# Fitting a helical minibinder to a DUF3455 domain-containing protein

The binder covers a stretch of β-strands and their flanking loops on a DUF3455 domain-containing protein, a surface that mixes nonpolar side chains, hydroxyls, charges and exposed backbone.

Target sequence: MTSLPRTFRHRTASALLLALAMTSAQTAMAQTAPAALQPADAHHIVATLSATGVQIYVCKRDGDKPLAWVFKAPLAELYDASGKLVVKHGAGPSWEASDGSKITGKVLQQAPNTSEAGAIPLLLLQATNVGGAGLLSGVRYVQRLQTHGGIAPAQPCTEEGQEGRSPYLAQYVFLD

Starting binder, 64 residues: QEKEELEKEIDELISKAKKNGGKDNDTLFKILRILRKMLKKKSPDGYRSIRRQLELIKRALEEV

Modelled complex:
């Protein structure tokens, strides 16, 4: 239920203020995906997992332009609420569960993480099954939510081929 | 026991991030604060994810 009226019309009307007087302190709602990141045709949550890891960048020169960090791949481990490692997340992007099921993703939409400057964006990805049967085999979408960190290092790279690894945290929601 | 070791490790990295400063270390500081809060609430079964992230953070700091 998404009925919390955060942007209740730039109003100061007293009736509307009564709703805000519940003031909920900007109630720490469980963060759900923004509307733009919700797939129209899949709403069943297969798993919600917490990621710890890094985003890997590589220093590259494009022609005669200055050196720049270019995103290479994630390297992350995804844990369930009990602390069990359930999914490994890597290049492709790919997600592989401990039961051998594996998917790859293609970004469909992104949205900025307005809660944290300097965090990688929230994502919706379309999933393709590339492994065996198991936890992930029916997954059609992946959402990346609640991101922290992970953008390219602010310190400029100085040598072509140099790698930079940016720590990040995120929540991944797998939908079928 | 393991909790105390992780607390010390996180606190050392926090101190280093604050000393070094800058945008990269500000982001690292925020992540370390989140890990510190997670450690406070978790039972030992939940420490693996924290230890793994600390390993990744340390490796990232070594690649300069």
């Amino acid at each position: 239920m998404t009925s919390l009226p955060r942007t209740f019309r730039h109003r100061t009307a007293s009736a509307l203020l009564l709703a805000l007087a519940m003031t909920s302190a900007q109630t720490a709602m469980a963060q759900t995906a923004p509307a733009a990141l919700q797939p129209a045709d899949a709403h069943h949550i297969v798993a919600t997992l917490s990621a710890t890891g890094v985003q890997i960048y590589v220093c590259k020169r494009d022609g005669d332009k200055p050196l720049a960090w270019v995103f290479k791949a994630p390297l992350a481990e995804l844990y369930d609420a009990s602390g069990k490692l359930v999914v490994k997340h890597g290049a492709g992007p790919s997600w592989e569960a401990s039961d051998g099921s594996k998917i790859t993703g293609k970004v469909l939409q992104q949205a900025p993480n307005t809660s944290e400057a300097g965090a990688i964006p929230l994502l919706l990805l379309q999933a393709t099954n590339v492994g065996g049967a198991g936890l992930l085999s029916g997954v059609r979408y992946v959402q990346r939510l609640q991101t922290h960190g992970g953008i390219a290092p602010a310190q400029p790279c100085t040598e072509e081929g140099q790698e930079g690894r940016s720590p990040y945290l995120a929540q991944y929601v797998f939908l079928d | 026991q393991e909790k105390e070791e992780l607390e010390k490790e996180i606190d050392e990295l926090i101190s280093k991030a604050k000393k070094n400063g800058g945008k990269d270390n500000d982001t690292l500081f925020k992540i370390l604060r989140i890990l510190r809060k997670m450690l406070k609430k978790k039972s030992p079964d939940g420490y693996r994810s924290i230890r793994r992230q600390l390993e990744l953070i340390k490796r990232a700091l070594e690649e300069v």

Initially, the binder's second helix lies across target His148, Pro167 and Leu169, while its third reaches Thr52, Glu77 and Tyr79. All structures and outcomes here are computed, not measured. Each design modifies the current lead, the best so far. Substituted residues always belong to the binder, and their contact partners to the target.

## 1. Lys23Arg + Ile31Leu + Ala60Arg

Ile31 rests against target His148, Pro167, Tyr168 and Leu169; Lys23 grazes Ala154, and Ala60 grazes Arg165. The predicted effect is strongly negative. In a different pose, Leu31 loses His148 and Arg23 approaches target Arg165, which probably repels it.

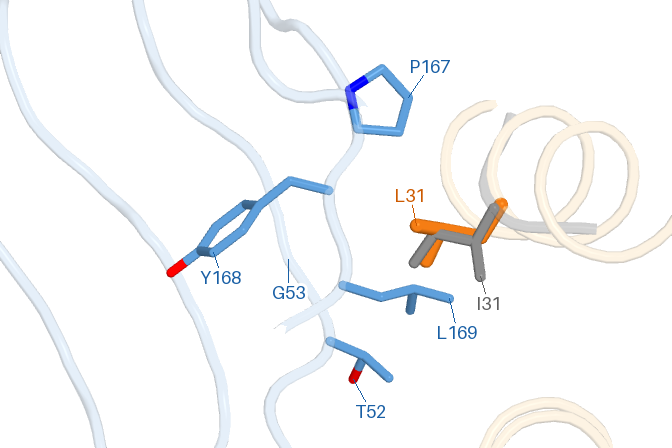
Ile31Leu beside target Pro167, Tyr168 and Leu169, with the old side chain gray, the new orange and target residues blue. Only one of the repeated predictions is pictured each time, with dashes for its possible hydrogen bonds; a bond that most other predictions lack is treated as absent in the text.

## 2. Asp24Glu + Ser49Gln + Leu56Lys

Asp24 hydrogen-bonds to the target backbone at Ala154 and Gln155, Ser49 meets Tyr79, and Leu56 covers Gly53. This design is far inferior by the score. As the binder shifts, Gln49 bonds to target Ser50 and Lys56 reaches Glu77, but Glu24 disengages and binder Arg52 loses its salt bridge. Those losses may outweigh the gains.

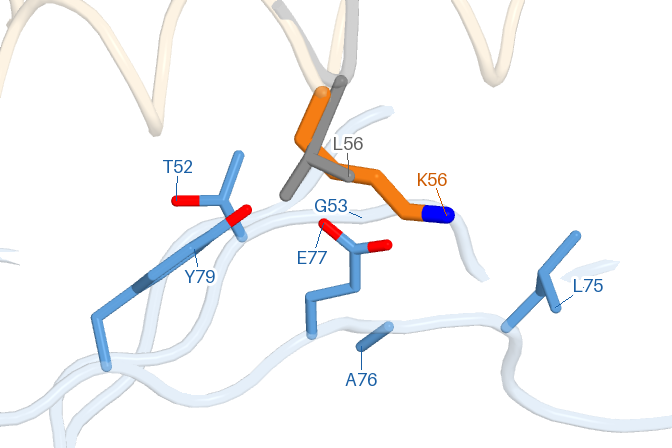
Leu56Lys with target Thr52, Gly53, Ala76 and Glu77.

## 3. Gly22Asn + Lys41Thr + Asp45Lys

Of these three, only Asp45 reaches the target, brushing Ser82 and Gly83. The result is superior by the score and becomes the current lead. Lys45 touches the same loop just as lightly, so the contacts don't explain the gain.

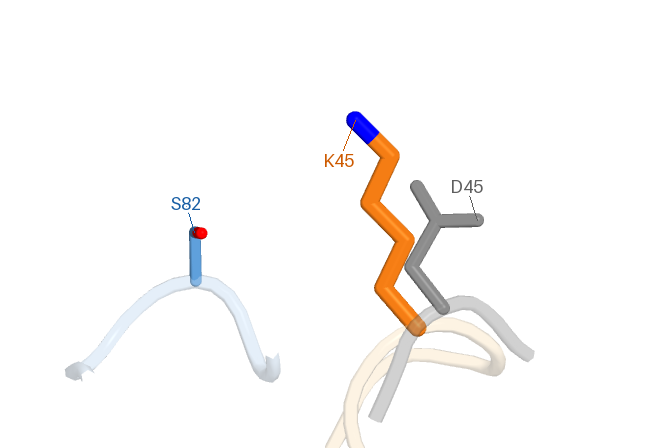
Asp45Lys near target Ser82.

## 4. Leu56Arg + Ile57Thr

In helix 3, Leu56 covers target Gly53 and Val54, and Ile57 leans on Pro167. Replacing both has a large negative predicted effect. Arg56 turns toward target Thr52 and Glu77, while Thr57 hardly reaches Pro167, suggesting that lost nonpolar packing is costly.

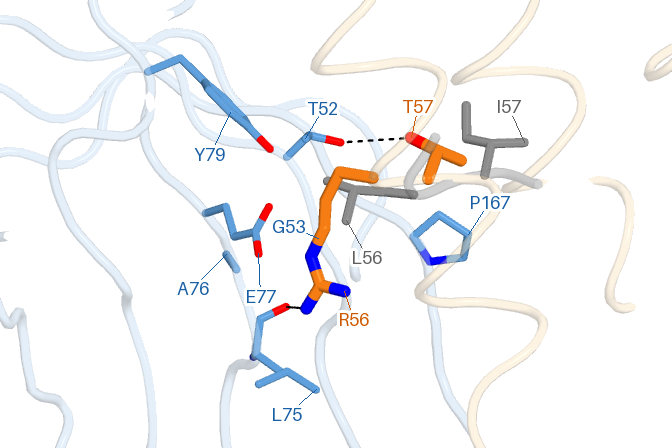
Leu56Arg + Ile57Thr with target Thr52, Glu77 and Pro167.

## 5. Lys45Tyr + Arg52Val

Lys45 skims the target's Ser82 loop, and Arg52 forms a salt bridge with Glu77. By the score, the variant is much inferior. Tyr45 gains packing against target Ser50, Ala51 and Leu169, which apparently cannot compensate for a short, uncharged valine losing the bridge.

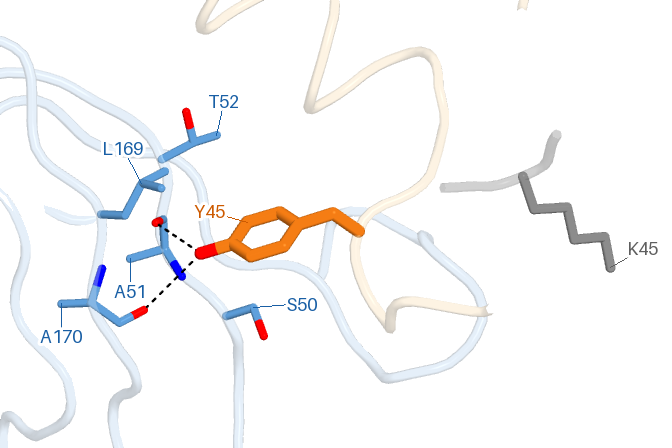
Lys45Tyr with target Ser50, Ala51 and Leu169.

## 6. Lys45Gln + Leu56Phe + Ile57Lys

Lys45 is peripheral, whereas Leu56 and Ile57 cover target Gly53, Val54 and Pro167. The predicted effect is sharply negative. The binder cannot be placed reliably, so blaming a charge beside the proline would be conjecture.

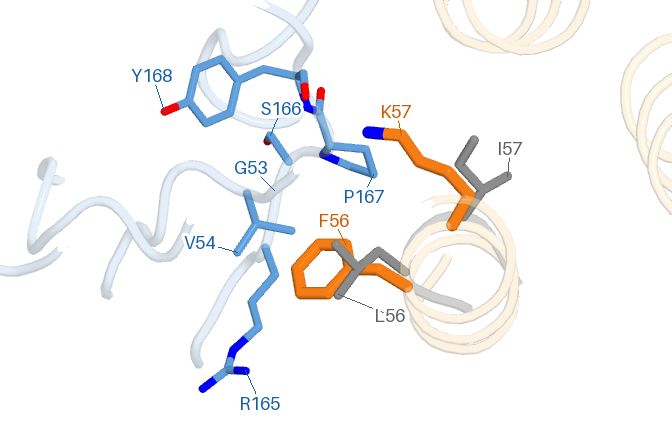
Leu56Phe + Ile57Lys overlaid on the earlier pose, near target Gly53, Val54 and Pro167.

## 7. Thr27Ser + Ser49Gln

Thr27 just reaches target Gly149, and Ser49 sits against Tyr79. This pair has a positive predicted effect and is carried forward. Ser27 hydrogen-bonds to target Ser166 and the Gly150 backbone, while Gln49 extends its amide to Ser50 and Thr52. Nearby, binder Asp26 takes over the Ala154 contact from Asp24. Either substitution could be responsible, and design 2 suggests that Gln49 needs suitable company.

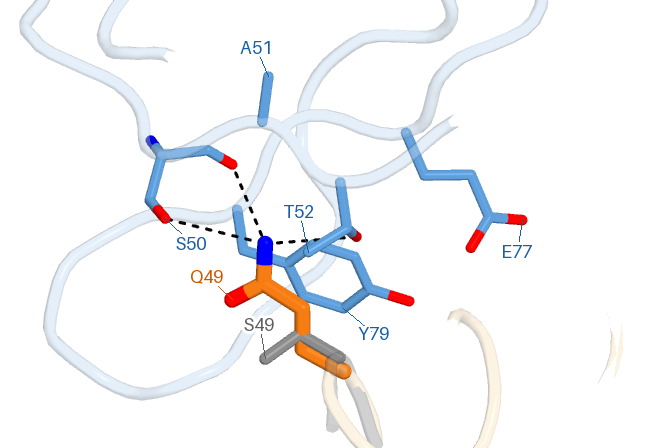
Ser49Gln with target Ser50, Thr52 and Tyr79.

## 8. Lys16Glu + Asp26Lys + Arg52Asn

Lys16 is off the interface, Asp26 bonds to the target's Ala154 backbone, and Arg52 pairs with Glu77. The design proves markedly inferior by the score. Lys26 lets go, and Asn52 trades the salt bridge for hydrogen bonds to Glu77 and Tyr79; both changes plausibly hurt.

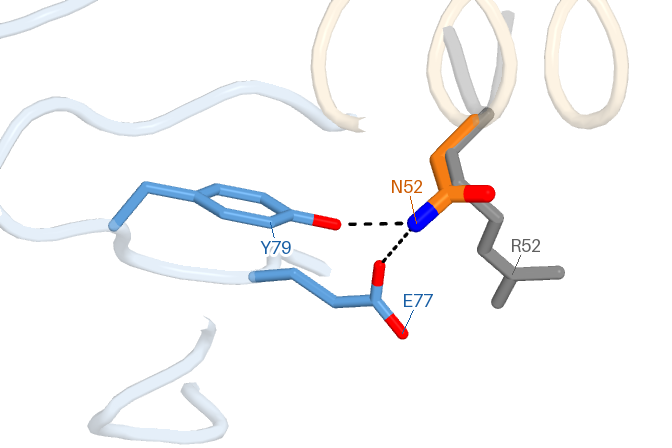
Arg52Asn with target Glu77 and Tyr79.

## 9. Leu28Phe + Lys30Tyr + Ile31Leu

Leu28 and Ile31 share the target's Pro167 patch, while Lys30 pairs with Glu116 and bonds to the Ala117 backbone. Here the predicted effect is negative. Phe28 keeps Pro167, but Tyr30 forfeits both polar interactions and Leu31 loses Tyr168, any of which could matter.

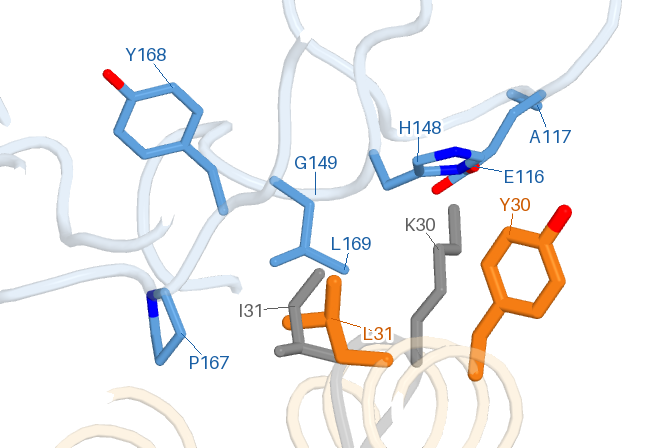
Lys30Tyr + Ile31Leu with target Glu116, His148, Pro167 and Tyr168.

## 10. Met38Ala + Val64Gln

Met38 brushes target Leu169, and terminal Val64 has no stable partner. The score is essentially unchanged, and the current lead stays. Neither new residue engages the target, consistent with peripheral roles.

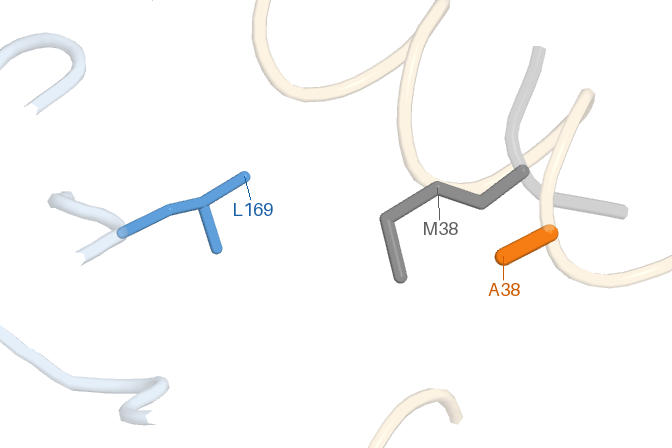
Met38Ala near target Leu169.

## 11. Ser27Gln + Ile34Val + Gln53Ala

Ser27 bonds to target Gly150 and Ser166, Ile34 contacts His148 and Leu169, and Gln53 bonds to the Gly53 and Tyr168 backbone. The predicted effect is about neutral, so nothing is kept. Val34 preserves the packing, and Gln27's backbone bonds to Gly150 and Ile151 may help offset those Ala53 cannot make.

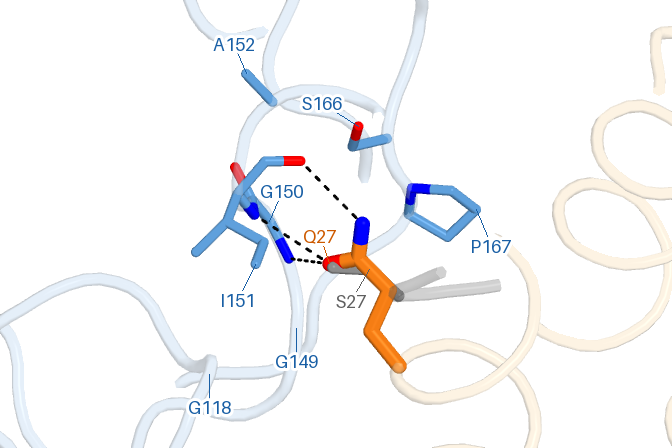
Ser27Gln with target Gly149, Gly150, Ile151 and Ser166.

## 12. Ile31Met + Gln49Glu + Gln53Lys

Ile31 occupies the target's Pro167 patch, and both glutamines hydrogen-bond to its strands. This combination is far inferior by the score. The pose shifts: Met31 keeps its partners, Glu49 disengages, and Lys53 takes over target Ser50 and Thr52. Glutamate lacks glutamine's hydrogen-bond donor, which may contribute.

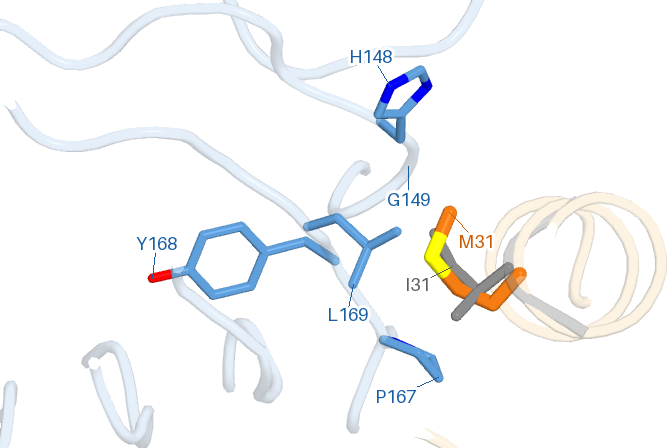
Ile31Met with target His148, Pro167, Tyr168 and Leu169.

## 13. Lys30Ser + Lys45Arg + Leu56Arg

Lys30 pairs with target Glu116, Lys45 touches Ser82, and Leu56 covers Gly53 and Val54. Together the substitutions have a negative predicted effect. In a shifted pose, Arg56 gains a salt bridge to Glu77, apparently too little to repay the original contacts lost at all three positions.

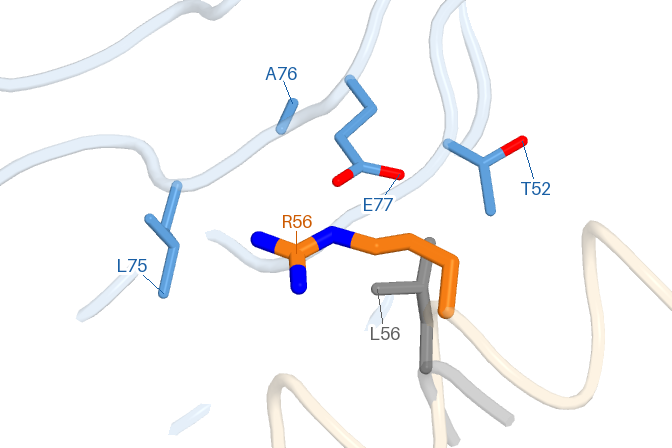
Leu56Arg with target Thr52 and Glu77.

## 14. Lys30Arg + Ile57Arg + Ala60Ile

Lys30 engages target Glu116, Ile57 meets Pro167, and Ala60 lies near Arg165. The outcome is greatly inferior by the score. No dependable pose emerges to explain it, though, as in design 6, a positive charge replaces nonpolar Ile57.

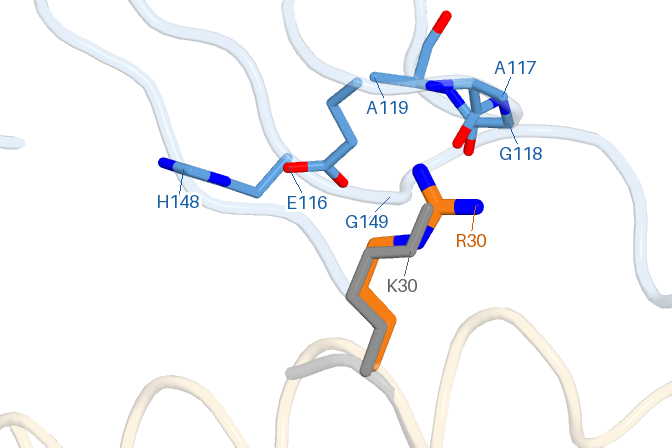
Lys30Arg overlaid on the earlier pose, near target Glu116 and Ala117.

## 15. Leu35Gly + Arg52Asn

Leu35 lightly touches target Leu169, and Arg52 bridges to Glu77. By the score, this design is inferior. Asn52 retains only a hydrogen bond to Glu77, and flexible glycine may also destabilize helix 2.

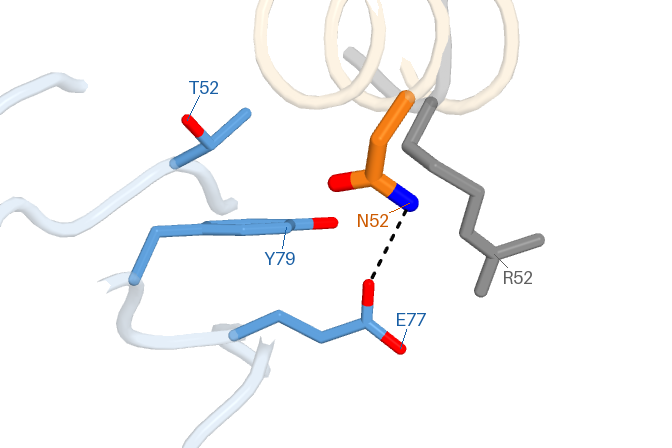
Arg52Asn with target Thr52, Glu77 and Tyr79.

## 16. Phe29Tyr + Met38Ala + Arg52Asn

Phe29 has no lasting partner, Met38 grazes target Leu169, and Arg52 holds Glu77. The predicted effect is negative. The binder shifts, and none of the new residues makes steady contact. Since Met38Ala was tolerated in design 10, the missing salt bridge is a likelier cause.

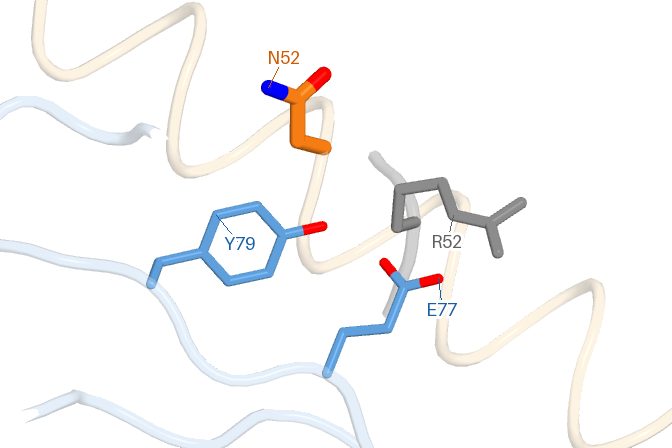
Arg52Asn near target Glu77 and Tyr79.

## 17. Lys23Ala + Asp24Tyr + Val64Gln

Lys23 rests on target Ala154, while Asp24 and Val64 lack stable contacts in the current lead. The design is superior by the score and takes over. Tyr24 lies along target Ile151 through Ala154 and against Ser166, whereas Ala23 and Gln64 only brush that loop. With the pose shifted, binder Arg48 engages Glu77 and Tyr79, and binder Ala60 meets Pro167. Broad aromatic packing is a plausible driver, although no variant isolates it.

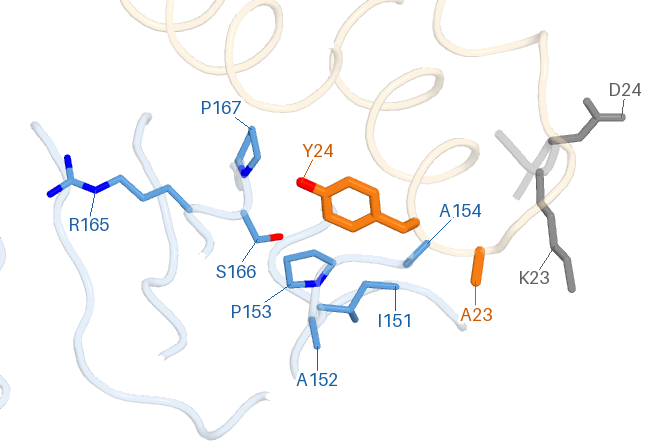
Lys23Ala + Asp24Tyr with target Ile151, Pro153, Ala154 and Ser166.

## 18. Tyr24Ile + Arg48Glu + Gln49Glu

Tyr24 covers the target's Pro153 loop, Arg48 holds Glu77 and Tyr79, and Gln49 bonds to Ser50 and Thr52. The predicted effect is heavily negative. All three positions disengage; isoleucine probably lacks the ring's reach, and target Glu77 likely repels the glutamates.

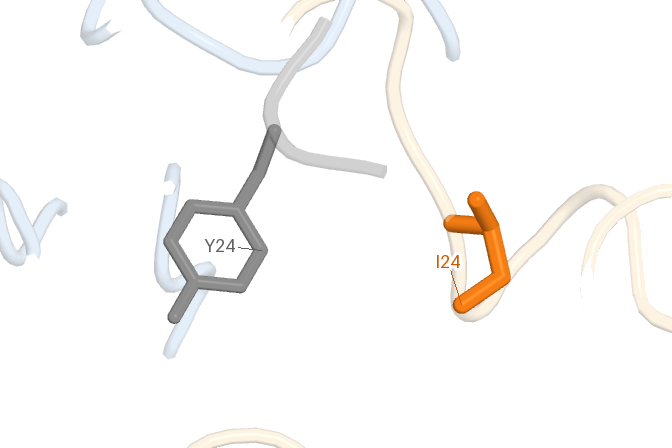
Tyr24Ile, with the earlier binder overlaid on the new pose.

## What this target wants from a binder

Design 17 is the overall best, far superior to the start by the score. It carries Gly22Asn + Lys23Ala + Asp24Tyr + Thr27Ser + Lys41Thr + Asp45Lys + Ser49Gln + Val64Gln.

Final sequence: QEKEELEKEIDELISKAKKNGNAYNDSLFKILRILRKMLKTKSPKGYRQIRRQLELIKRALEEQ

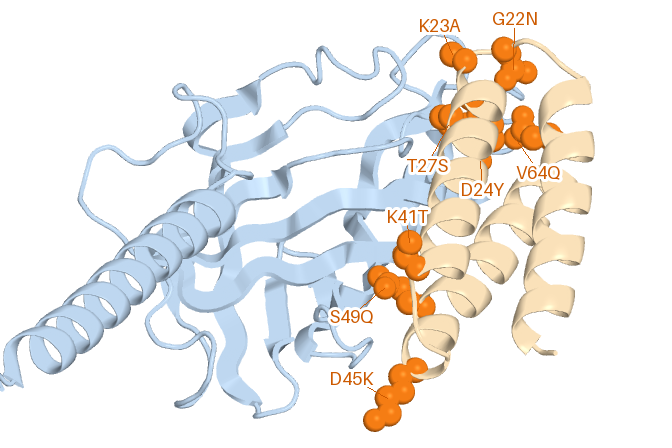
The final complex, with the target pale blue, the binder pale orange and side chains that differ from the start as orange spheres.

Because substitutions came in groups, individual preferences are inferences. The predictions favor an aliphatic center, with binder Leu28, Ile31, Ile34 and Ile57 over the target's His148, Pro167 and Leu169 patch, and binder Leu56 over target Gly53 and Val54.

Around it, they favor a tyrosine at binder position 24 against the Pro153 loop, a neutral amide at 49 for target Ser50 and Thr52, arginines at 48 and 52 facing Glu77, and lysine at 30 beside Glu116. Binder positions 27, 34, 38 and 53 appear to allow some variation.

They disfavor charges at binder positions 56 and 57, acids at 48 and 49, and replacing Ile31 or Arg52, even when new contacts form elsewhere.